# Design review: a minibinder for a Roadblock/LAMTOR2 domain-containing protein

Target, from Thermoproteota (possibly a single domain of the protein): MSTRLEKIEEKLRELETAVPNIEGSAVISLDGLVMASRFRSDVSEERVAAMSSALLSIAERINEELGRGDFQRALVTGRNGFIVLTPAGPDALIACICSKEAKLGMIFYELDKLSREITQIISGP

Starting 81-residue minibinder: DKIKEAFEEAKKLLKENGVEVDNPEELYEEFLELVGEYDDPDEALDDAFLQMILQAIQDKGYTAIIVVNKDGTVTLIIIIR

Computed backbone of the complex, before any changes:
């Protein structure tokens, strides 16, 4: 296990501390592999990662087909909250499980910060 | 009034995608509260717009994908009811 993966996991812990309404998070490669995650133990990390990667790819494709400008993020809504999917550089994505009470402004601010940090960890020396 | 215009755009987007708002006057008051929570009014409208969309969909119990672009445009895809 590399120091990079440990640094990424530490950043996910920091995210949860910064935003209490975050119920789980992961950094996933674009081919659907988990690089780090903080999910409940009854969650299949591998299945969530694969589905998140596929969904982000579909969202990007839809955006391109409709000519809607540069893709920023996708949200998936549900009865008990929502999931935010955002790119983290060219090689990864962040998935963030949010409670219904989460405020999007705080979530987006922290995820933009995290995205930059993850990008640096993955592509840095 | 930019605040009123953003609210009307959010309401229009919801209606175009089959999400009816039960009480528009009450929703507008909630929208104003969301805008008031921000220190930066320019960021407030974009975030409040998305928060209102998210809340309205969740109140109906729908599943949707919300695609957000850097230019502020939003696409809604309602998947399950």
């Amino acid at each position: 296990m590399s120091t990079r993966l440990e640094k990424i996991e530490e950043k996910l812990r920091e995210l949860e501390t910064a935003v209490p309404n975050i119920e789980g998070s992961a950094v996933i490669s674009l081919d659907g592999l988990v690089m780090a995650s903080r999910f409940r133990s009854d969650v299949s990390e591998e299945r969530v990662a694969a589905m998140s990667s596929a969904l982000l790819s579909i969202a990007e494709r839809i955006n391109e087909e409709l000519g809607r400008g540069d893709f920023q993020r996708a949200l998936v809504t549900g009865r008990n909250g929502f999931i935010v999917l955002t790119p983290a550089g060219p090689d990864a994505l962040i998935a963030c499980i949010c409670s219904k009470e989460a405020k999007l402004g705080m979530i987006f601010y922290e995820l933009d910060k995290l995205s930059r940090e993850i990008t640096q960890i993955i592509s840095g020396p | 009034d930019k605040i009123k215009e953003a609210f009307e755009e959010a309401k229009k987007l919801l209606k175009e995608n089959g999400v009816e708002v039960d009480n528009p006057e009450e929703l507008y008051e909630e929208f104003l509260e969301l805008v008031g929570e921000y220190d930066d009014p320019d960021e407030a409208l974009d975030d409040a717009f998305l928060q209102m969309i998210l809340q309205a969909i969740q109140d109906k119990g729908y599943t949707a994908i919300i695609v957000v672009n850097k230019d502020g445009t939003v696409t809604l895809i309602i998947i399950i009811r």

The site had three parts. The binder's first strand paired with the target strand spanning Gln72 to Thr77. Side chains from the binder's sheet reached a neighbouring target helix and loop, including Ile62, Asn63 and Phe71. The binder's third helix covered target Phe82, Leu104, Gly105 and Phe108, beside a salt bridge from binder Glu37 to target Lys103.

All structures and binding effects described here were computed, not measured. Each variant was built on the working design, the best one up to that point, and compared with it. Residues belong to the binder unless identified as the target's.

## 1. p.Thr73Glu

Thr73, in the second strand, only grazed target Arg68. Replacing it with glutamate was predicted to be neutral, and the substitution was not kept. Glu73 found no steady partner, suggesting that an opposite charge near this arginine was not enough to form a useful salt bridge.

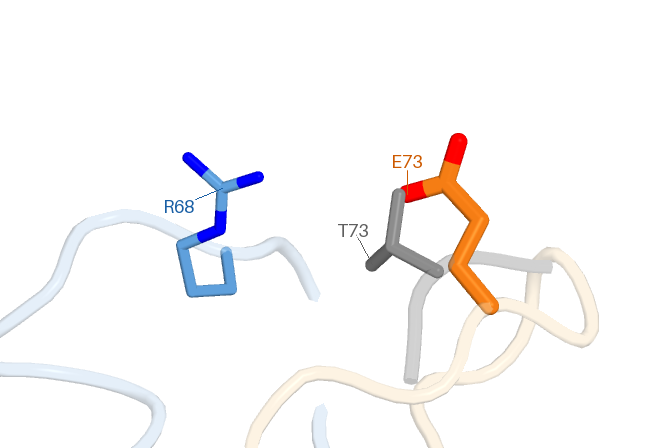
The p.Thr73Glu substitution, with the old side chain in gray, the new one in orange and target Arg68 in blue. The close-ups each come from a single predicted structure, whose polar contacts are dashed; the discussion ignores those that don't recur across predictions.

## 2. p.Ile66Leu and p.Lys70Tyr

Ile66, in the first strand, paired with the backbone of target Leu75 and lay against target Thr77. Loop residue Lys70 touched target Asp70 and Gln72. The modelled interaction got weaker, so both substitutions were dropped. Their backbone hydrogen bonds survived, Leu66 shifted onto target Leu75, and Tyr70 added target Phe71. Losing contacts with target Thr77, including a hydrogen bond from Tyr62, may have outweighed those gains.

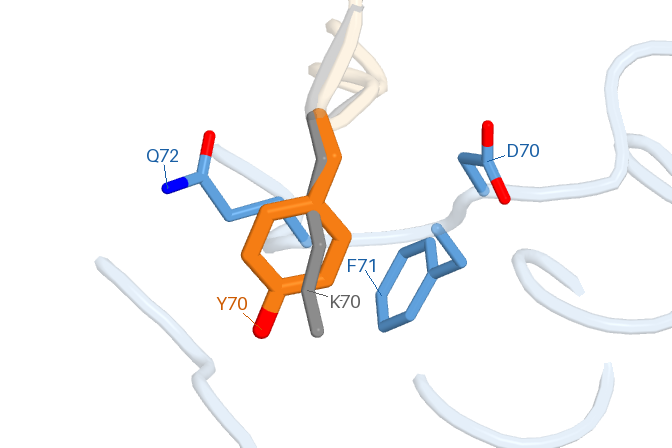
The p.Lys70Tyr substitution with target Asp70, Phe71 and Gln72.

## 3. p.Val67Ile

Val67, in the first strand, rested on target Phe71. Isoleucine was predicted to be beneficial and entered the working design. It kept that contact and also reached target Ala59 and Ile62. The extra carbon probably filled hydrophobic space beside the target helix while preserving the beta-branching that suits a strand.

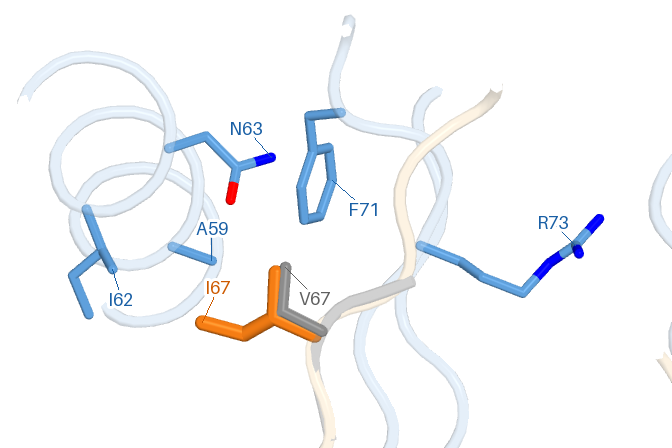
The p.Val67Ile substitution with target Ala59, Ile62, Asn63, Phe71 and Arg73.

## 4. p.Lys70Arg and p.Asp71Ser

Lys70 lay against target Asp70 and Gln72, while its loop neighbour Asp71 scarcely reached target Gly69. This pair was expected to hurt and was set aside. Arg70 reproduced the lysine's contacts, Ser71 made no lasting ones, and Asn69 lost its hydrogen bond to target Asn63. Conserving the positive charge apparently did not conserve the loop's fit.

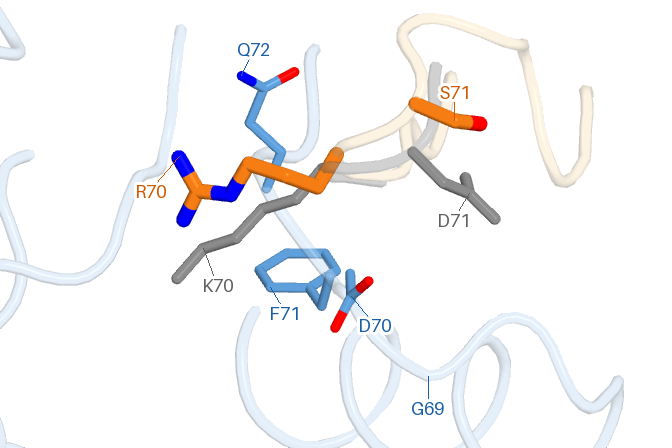
The p.Lys70Arg and p.Asp71Ser substitutions with target Gly69 through Gln72.

## 5. p.Leu54Val and p.Asn69Asp

Leu54, in the third helix, contacted target Thr77, Phe82 and Leu104. Asn69, ending the first strand, hydrogen-bonded to target Asn63. The combination was predicted to be deleterious and was discarded. Val54 retained only target Thr77, and Asp69 lost the hydrogen bond. Either reduced hydrophobic contact or the exchange of an amide for a charge could have been responsible.

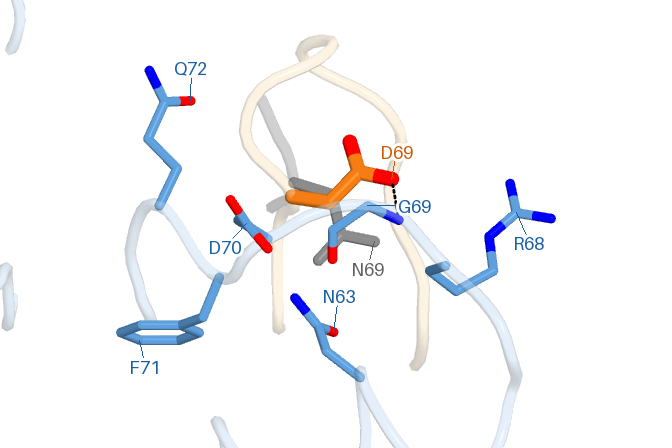
The p.Asn69Asp substitution with target Asn63 and Arg68 through Gln72.

## 6. p.Ile3Val and p.Asp47Ile

Ile3, in the first helix, had no stable target contact, and Asp47, in the third, touched target Gly105. The modelled interaction got stronger, and both substitutions were carried forward. Ile47 spanned target Leu104, Gly105 and Phe108, while Val3 stayed off the interface. Replacing a carboxylate with a hydrocarbon on this nonpolar patch was the likelier cause, although it was not tested alone.

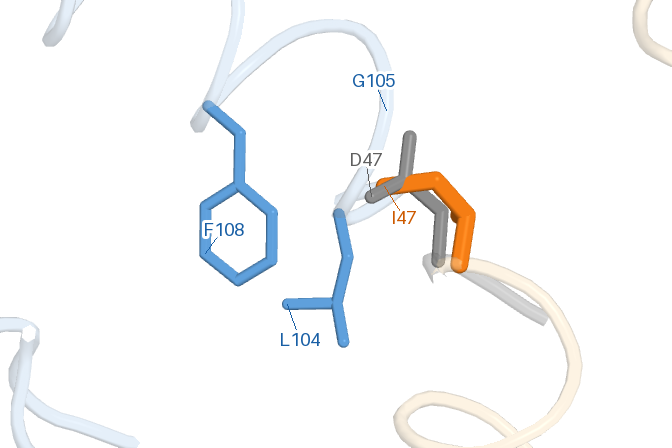
The p.Asp47Ile substitution with target Leu104, Gly105 and Phe108.

## 7. p.Ala64Gly and p.Asn69Asp

Ala64, in the first strand, paired with the backbone of target Thr77, and Asn69 bonded to target Asn63. The predicted effect was deleterious, leaving the working design unchanged. Gly64 kept the pairing, but Asp69 switched to the backbone of target Gly69. A more flexible strand or the changed hydrogen-bond partner might explain the result.

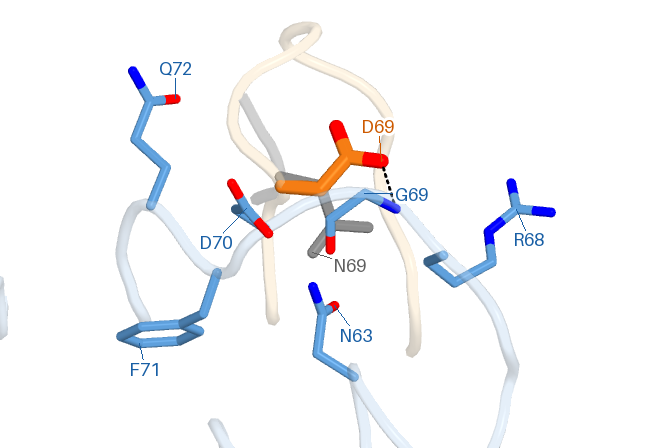
Target Asn63 and Arg68 through Gln72 around p.Asn69Asp.

## 8. p.Ile47Thr and p.Asn69Asp

Ile47 covered target Leu104, Gly105 and Phe108, and Asn69 still bonded to target Asn63. With both replaced, the modelled interaction weakened, and neither substitution was retained. Thr47 touched only target Leu104, while Asp69 made only glancing contacts. Threonine probably covered the nonpolar patch less well, though aspartate had by then featured in three unfavorable pairs.

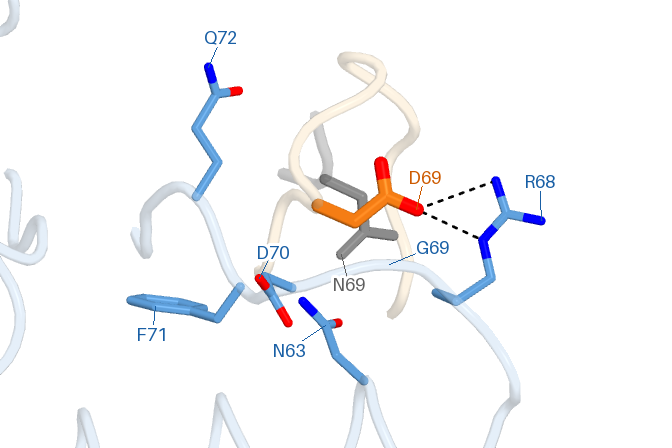
A close-up of p.Asn69Asp beside target Asn63 and Arg68 through Gln72.

## 9. p.Tyr62Glu and p.Ile67Gly

Loop residue Tyr62 brushed target Thr77 and Gly78, whereas Ile67 nestled among target Ala59, Ile62 and Phe71. These substitutions were expected to hurt and were not adopted. Glu62 remained peripheral, and Gly67 gave up nearly all the isoleucine's packing, making the emptied hydrophobic space a plausible cause.

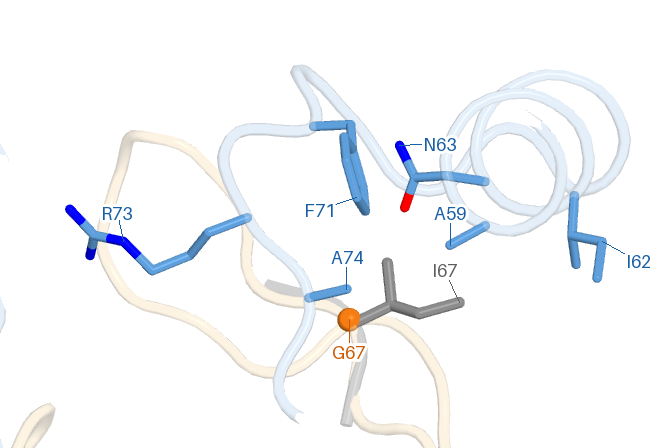
The p.Ile67Gly substitution with target residues including Ala59, Ile62 and Phe71.

## 10. p.Leu54Val and p.Gln58Thr

In the third helix, Leu54 touched target Thr77, Phe82 and Leu104, and Gln58 hydrogen-bonded to the backbone of target Gly81. The pair was predicted to be beneficial and joined the working design. Val54 touched only target Phe82, and Thr58 met target Lys100. Elsewhere, Leu50 gained target Leu104, while Gln51 and Tyr62 regained hydrogen bonds to target Ala102 and Thr77, respectively. The shorter side chains may have let the helix settle more snugly. Since Val54 also appeared in the unfavorable variant 5, the accompanying substitution or the surrounding sequence seemed to matter.

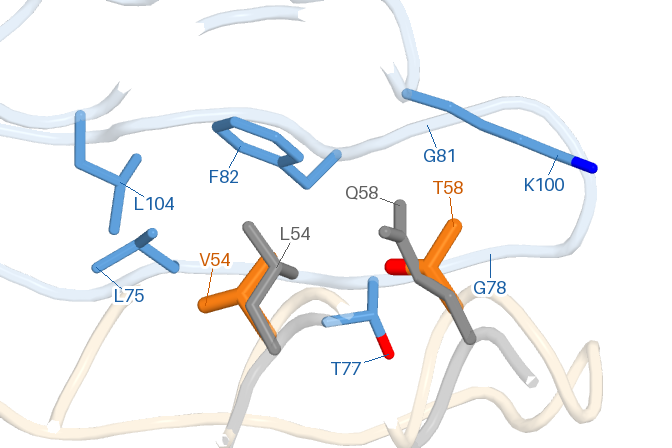
The p.Gln58Thr and p.Leu54Val substitutions with target residues including Thr77, Gly81, Phe82, Lys100 and Leu104.

## 11. p.Glu37Tyr and p.Ala64Leu

Glu37, in the second helix, formed the salt bridge to target Lys103, and Ala64 bonded through its backbone to target Thr77. This variant was predicted to be strongly deleterious and was rejected. No reliable bound arrangement emerged, so contacts could not explain it. Losing the charge pair and crowding the strand were both possibilities.

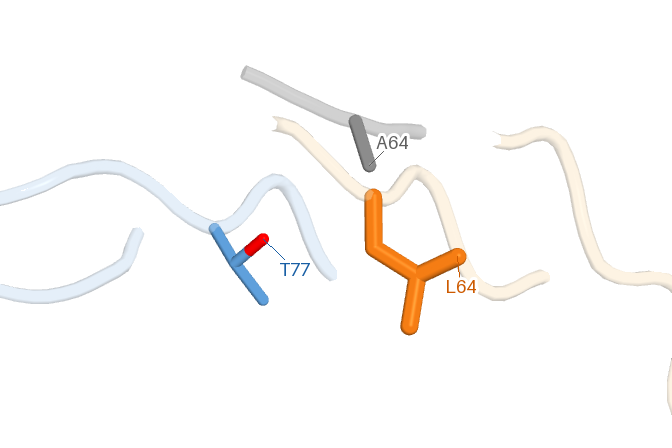
The p.Ala64Leu substitution with target Thr77.

## 12. p.Leu50Tyr

Leu50, in the third helix, sat against target Leu104 and Phe108. Tyrosine made the modelled interaction much weaker, so leucine stayed. Tyr50 kept only target Phe108, Ile47 lost target Leu104, and both Ile57 and Tyr62 lost contacts with target Thr77. The bulky ring probably disturbed the seating of the whole helix.

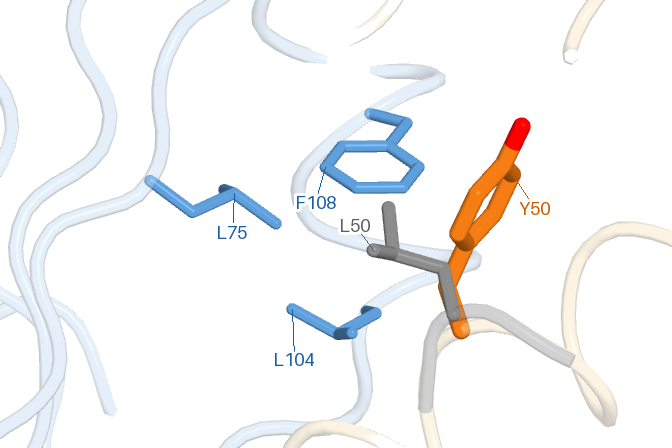
The p.Leu50Tyr substitution with target Leu75, Leu104 and Phe108.

## 13. p.Val54Ile and p.Lys70Ser

Val54 contacted target Phe82, and Lys70 lay along target Asp70 and Gln72. Together the substitutions were expected to hurt considerably, and both were dropped. Ile54 moved to target Thr77 and Leu104, while Ser70 added a hydrogen bond to the backbone of target Asp70 but lost the lysine's packing. Extra bulk in the helix or reduced coverage by the loop may have been costly.

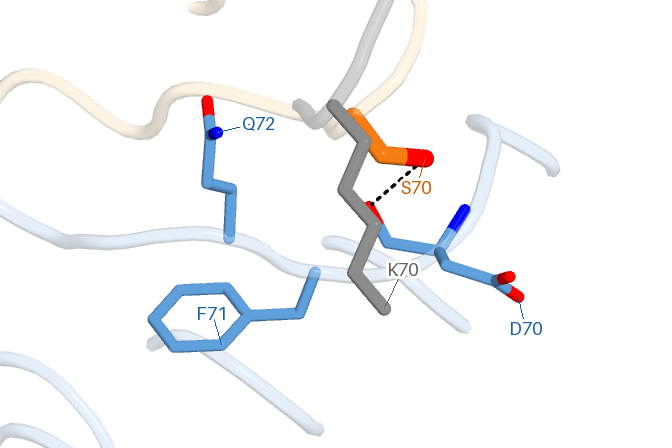
The p.Lys70Ser substitution with target Asp70, Phe71 and Gln72.

## 14. p.Val54Gln and p.Ala64Asp

Val54 rested on target Phe82, and Ala64 paired with target Thr77. The prediction was strongly deleterious, and the working design stood. The binder could not be placed with confidence, leaving the cause uncertain. Burying polar or charged groups in place of small nonpolar ones may have cost too much in lost hydration.

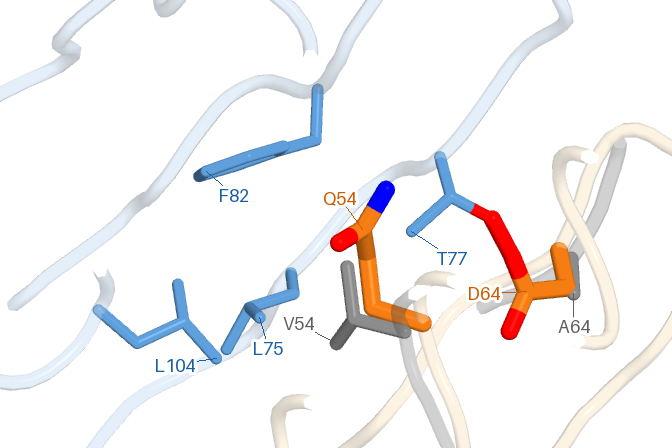
The p.Ala64Asp and p.Val54Gln substitutions with target Leu75, Thr77, Phe82 and Leu104.

## 15. p.Glu37Lys and p.Ala64Gly

Glu37 balanced the charge of target Lys103, while Ala64 bonded to target Thr77. The modelled interaction became far weaker, and the variant was discarded. Lys37 put a like charge beside target Lys103, and Tyr38 lost its hydrogen bond to target Gly105. Gly64 kept its backbone bonds. Repulsion was a likely contributor, perhaps compounded by glycine's flexibility.

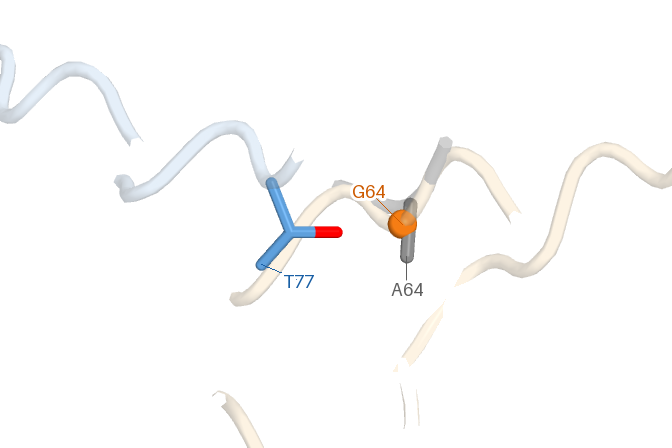
The p.Ala64Gly substitution with target Thr77.

## 16. p.Ile67Phe and p.Val68Ala

Ile67 touched target Ala59, Ile62, Asn63 and Phe71, and Val68 paired with the backbone of target Gln72 and Arg73. These substitutions were expected to hurt badly and were not kept. Ala68 preserved the pairing, but Phe67 exchanged target Asn63 and Phe71 for target Leu55 and Ala74. The Glu37 salt bridge also disappeared, suggesting that the binder had shifted, possibly to accommodate the ring.

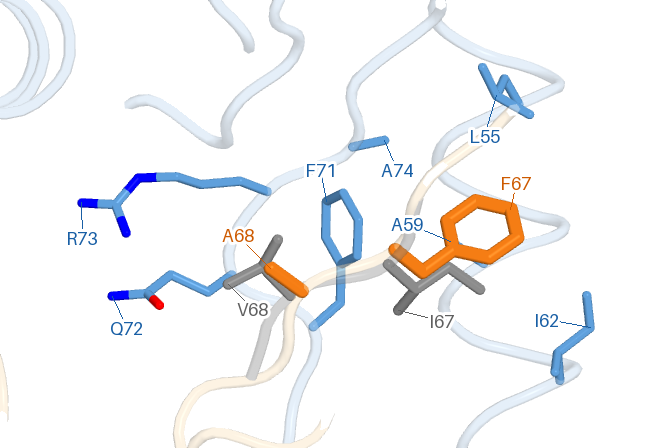
The p.Ile67Phe and p.Val68Ala substitutions with target Leu55, Ala59, Ile62 and Phe71 through Ala74.

## 17. p.Ala64Gly and p.Val68Ile

Both original residues made strand-pairing bonds, Ala64 to target Thr77 and Val68 to target Gln72 and Arg73. A much weaker modelled interaction ruled this variant out. The pairing persisted and Ile68 gained packing against target Arg73 and Leu75, but Ile57 and Tyr62 lost contacts with target Thr77. A looser strand or the added bulk may have unsettled the fit.

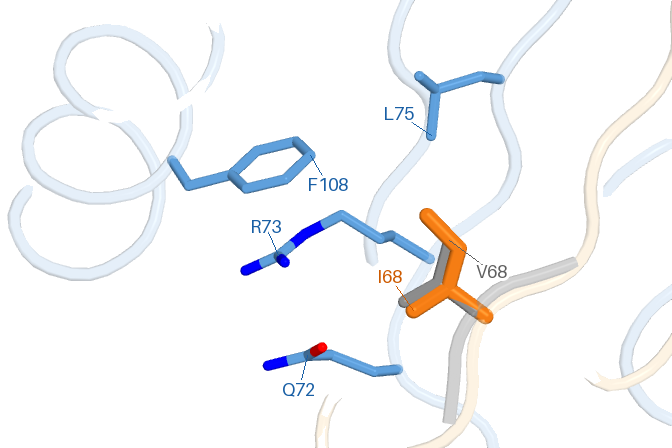
The p.Val68Ile substitution with target Gln72, Arg73, Leu75 and Phe108.

## 18. p.Ile67Met

Ile67 occupied the space bounded by target Ala59, Ile62, Asn63 and Phe71. Methionine was predicted to be deleterious and was not adopted. It reached the same residues, but Asn69 lost its hydrogen bond to target Asn63 and its packing against target Arg68 and Gly69. A flexible, unbranched side chain probably held the strand less firmly.

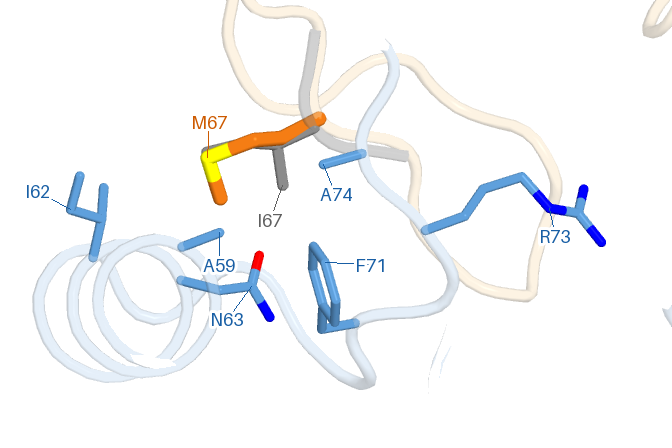
The p.Ile67Met substitution with target residues including Ala59, Ile62, Asn63 and Phe71.

## 19. p.Glu37Asp and p.Ile67Leu

Glu37 bridged to target Lys103, and Ile67 lay between the target helix and target Phe71. The pair was expected to hurt severely, so the working design remained. Asp37 hardly reached the lysine, while Leu67 lost target Asn63 and Phe71 and gained target Ala74. Charge and hydrophobicity were conserved, which pointed to side-chain length, branching or both.

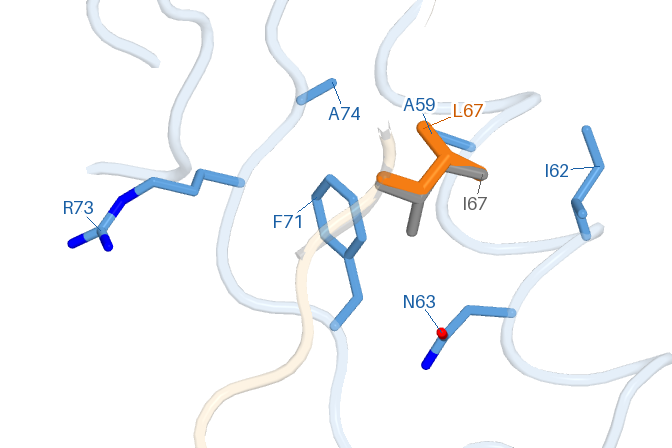
The p.Ile67Leu substitution with target Ala59, Ile62, Asn63, Phe71, Arg73 and Ala74.

## The resulting design

The best design overall came from variant 10: DKVKEAFEEAKKLLKENGVEVDNPEELYEEFLELVGEYDDPDEALDIAFLQMIVQAITDKGYTAIIIVNKDGTVTLIIIIR

It carried p.Ile3Val, p.Asp47Ile, p.Leu54Val, p.Gln58Thr and p.Val67Ile. Its modelled interaction was far stronger than that of the starting design, and its interface was predicted with confidence.

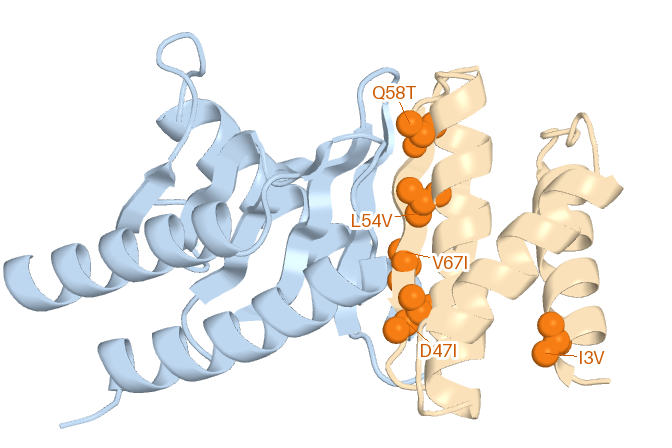
The final complex, with the target in pale blue, the binder in pale orange and side chains that differ from the start as orange spheres.

## What the predictions favored

The predictions favored a binder strand, Ala64 to Val68, paired with the target's strand, with isoleucine at position 67 filling the space among target Ala59, Ile62 and Phe71. Isoleucine outperformed valine and methionine in single substitutions, and pairs containing glycine, leucine or phenylalanine there all fared worse. Just beyond it, the best design kept the neutral amide of Asn69 for target Asn63 and the long side chain of Lys70 against target Asp70 and Gln72.

On the third helix, the preferred surface was aliphatic and modest in size: Ile47 and Leu50 over the patch around target Leu104 and Phe108, and Val54 on target Phe82 in combination with Thr58. Hydrogen bonds from Tyr38 and Gln51 to the target backbone bordered this patch, along with a glutamate at position 37 long enough to reach target Lys103.

The clearest thing to avoid was tyrosine at position 50. The predictions also disfavored aspartate at 69, polar replacements at 47 or 54, and every tested replacement of Glu37, Ala64, Val68 or Lys70, although that evidence came only from paired substitutions.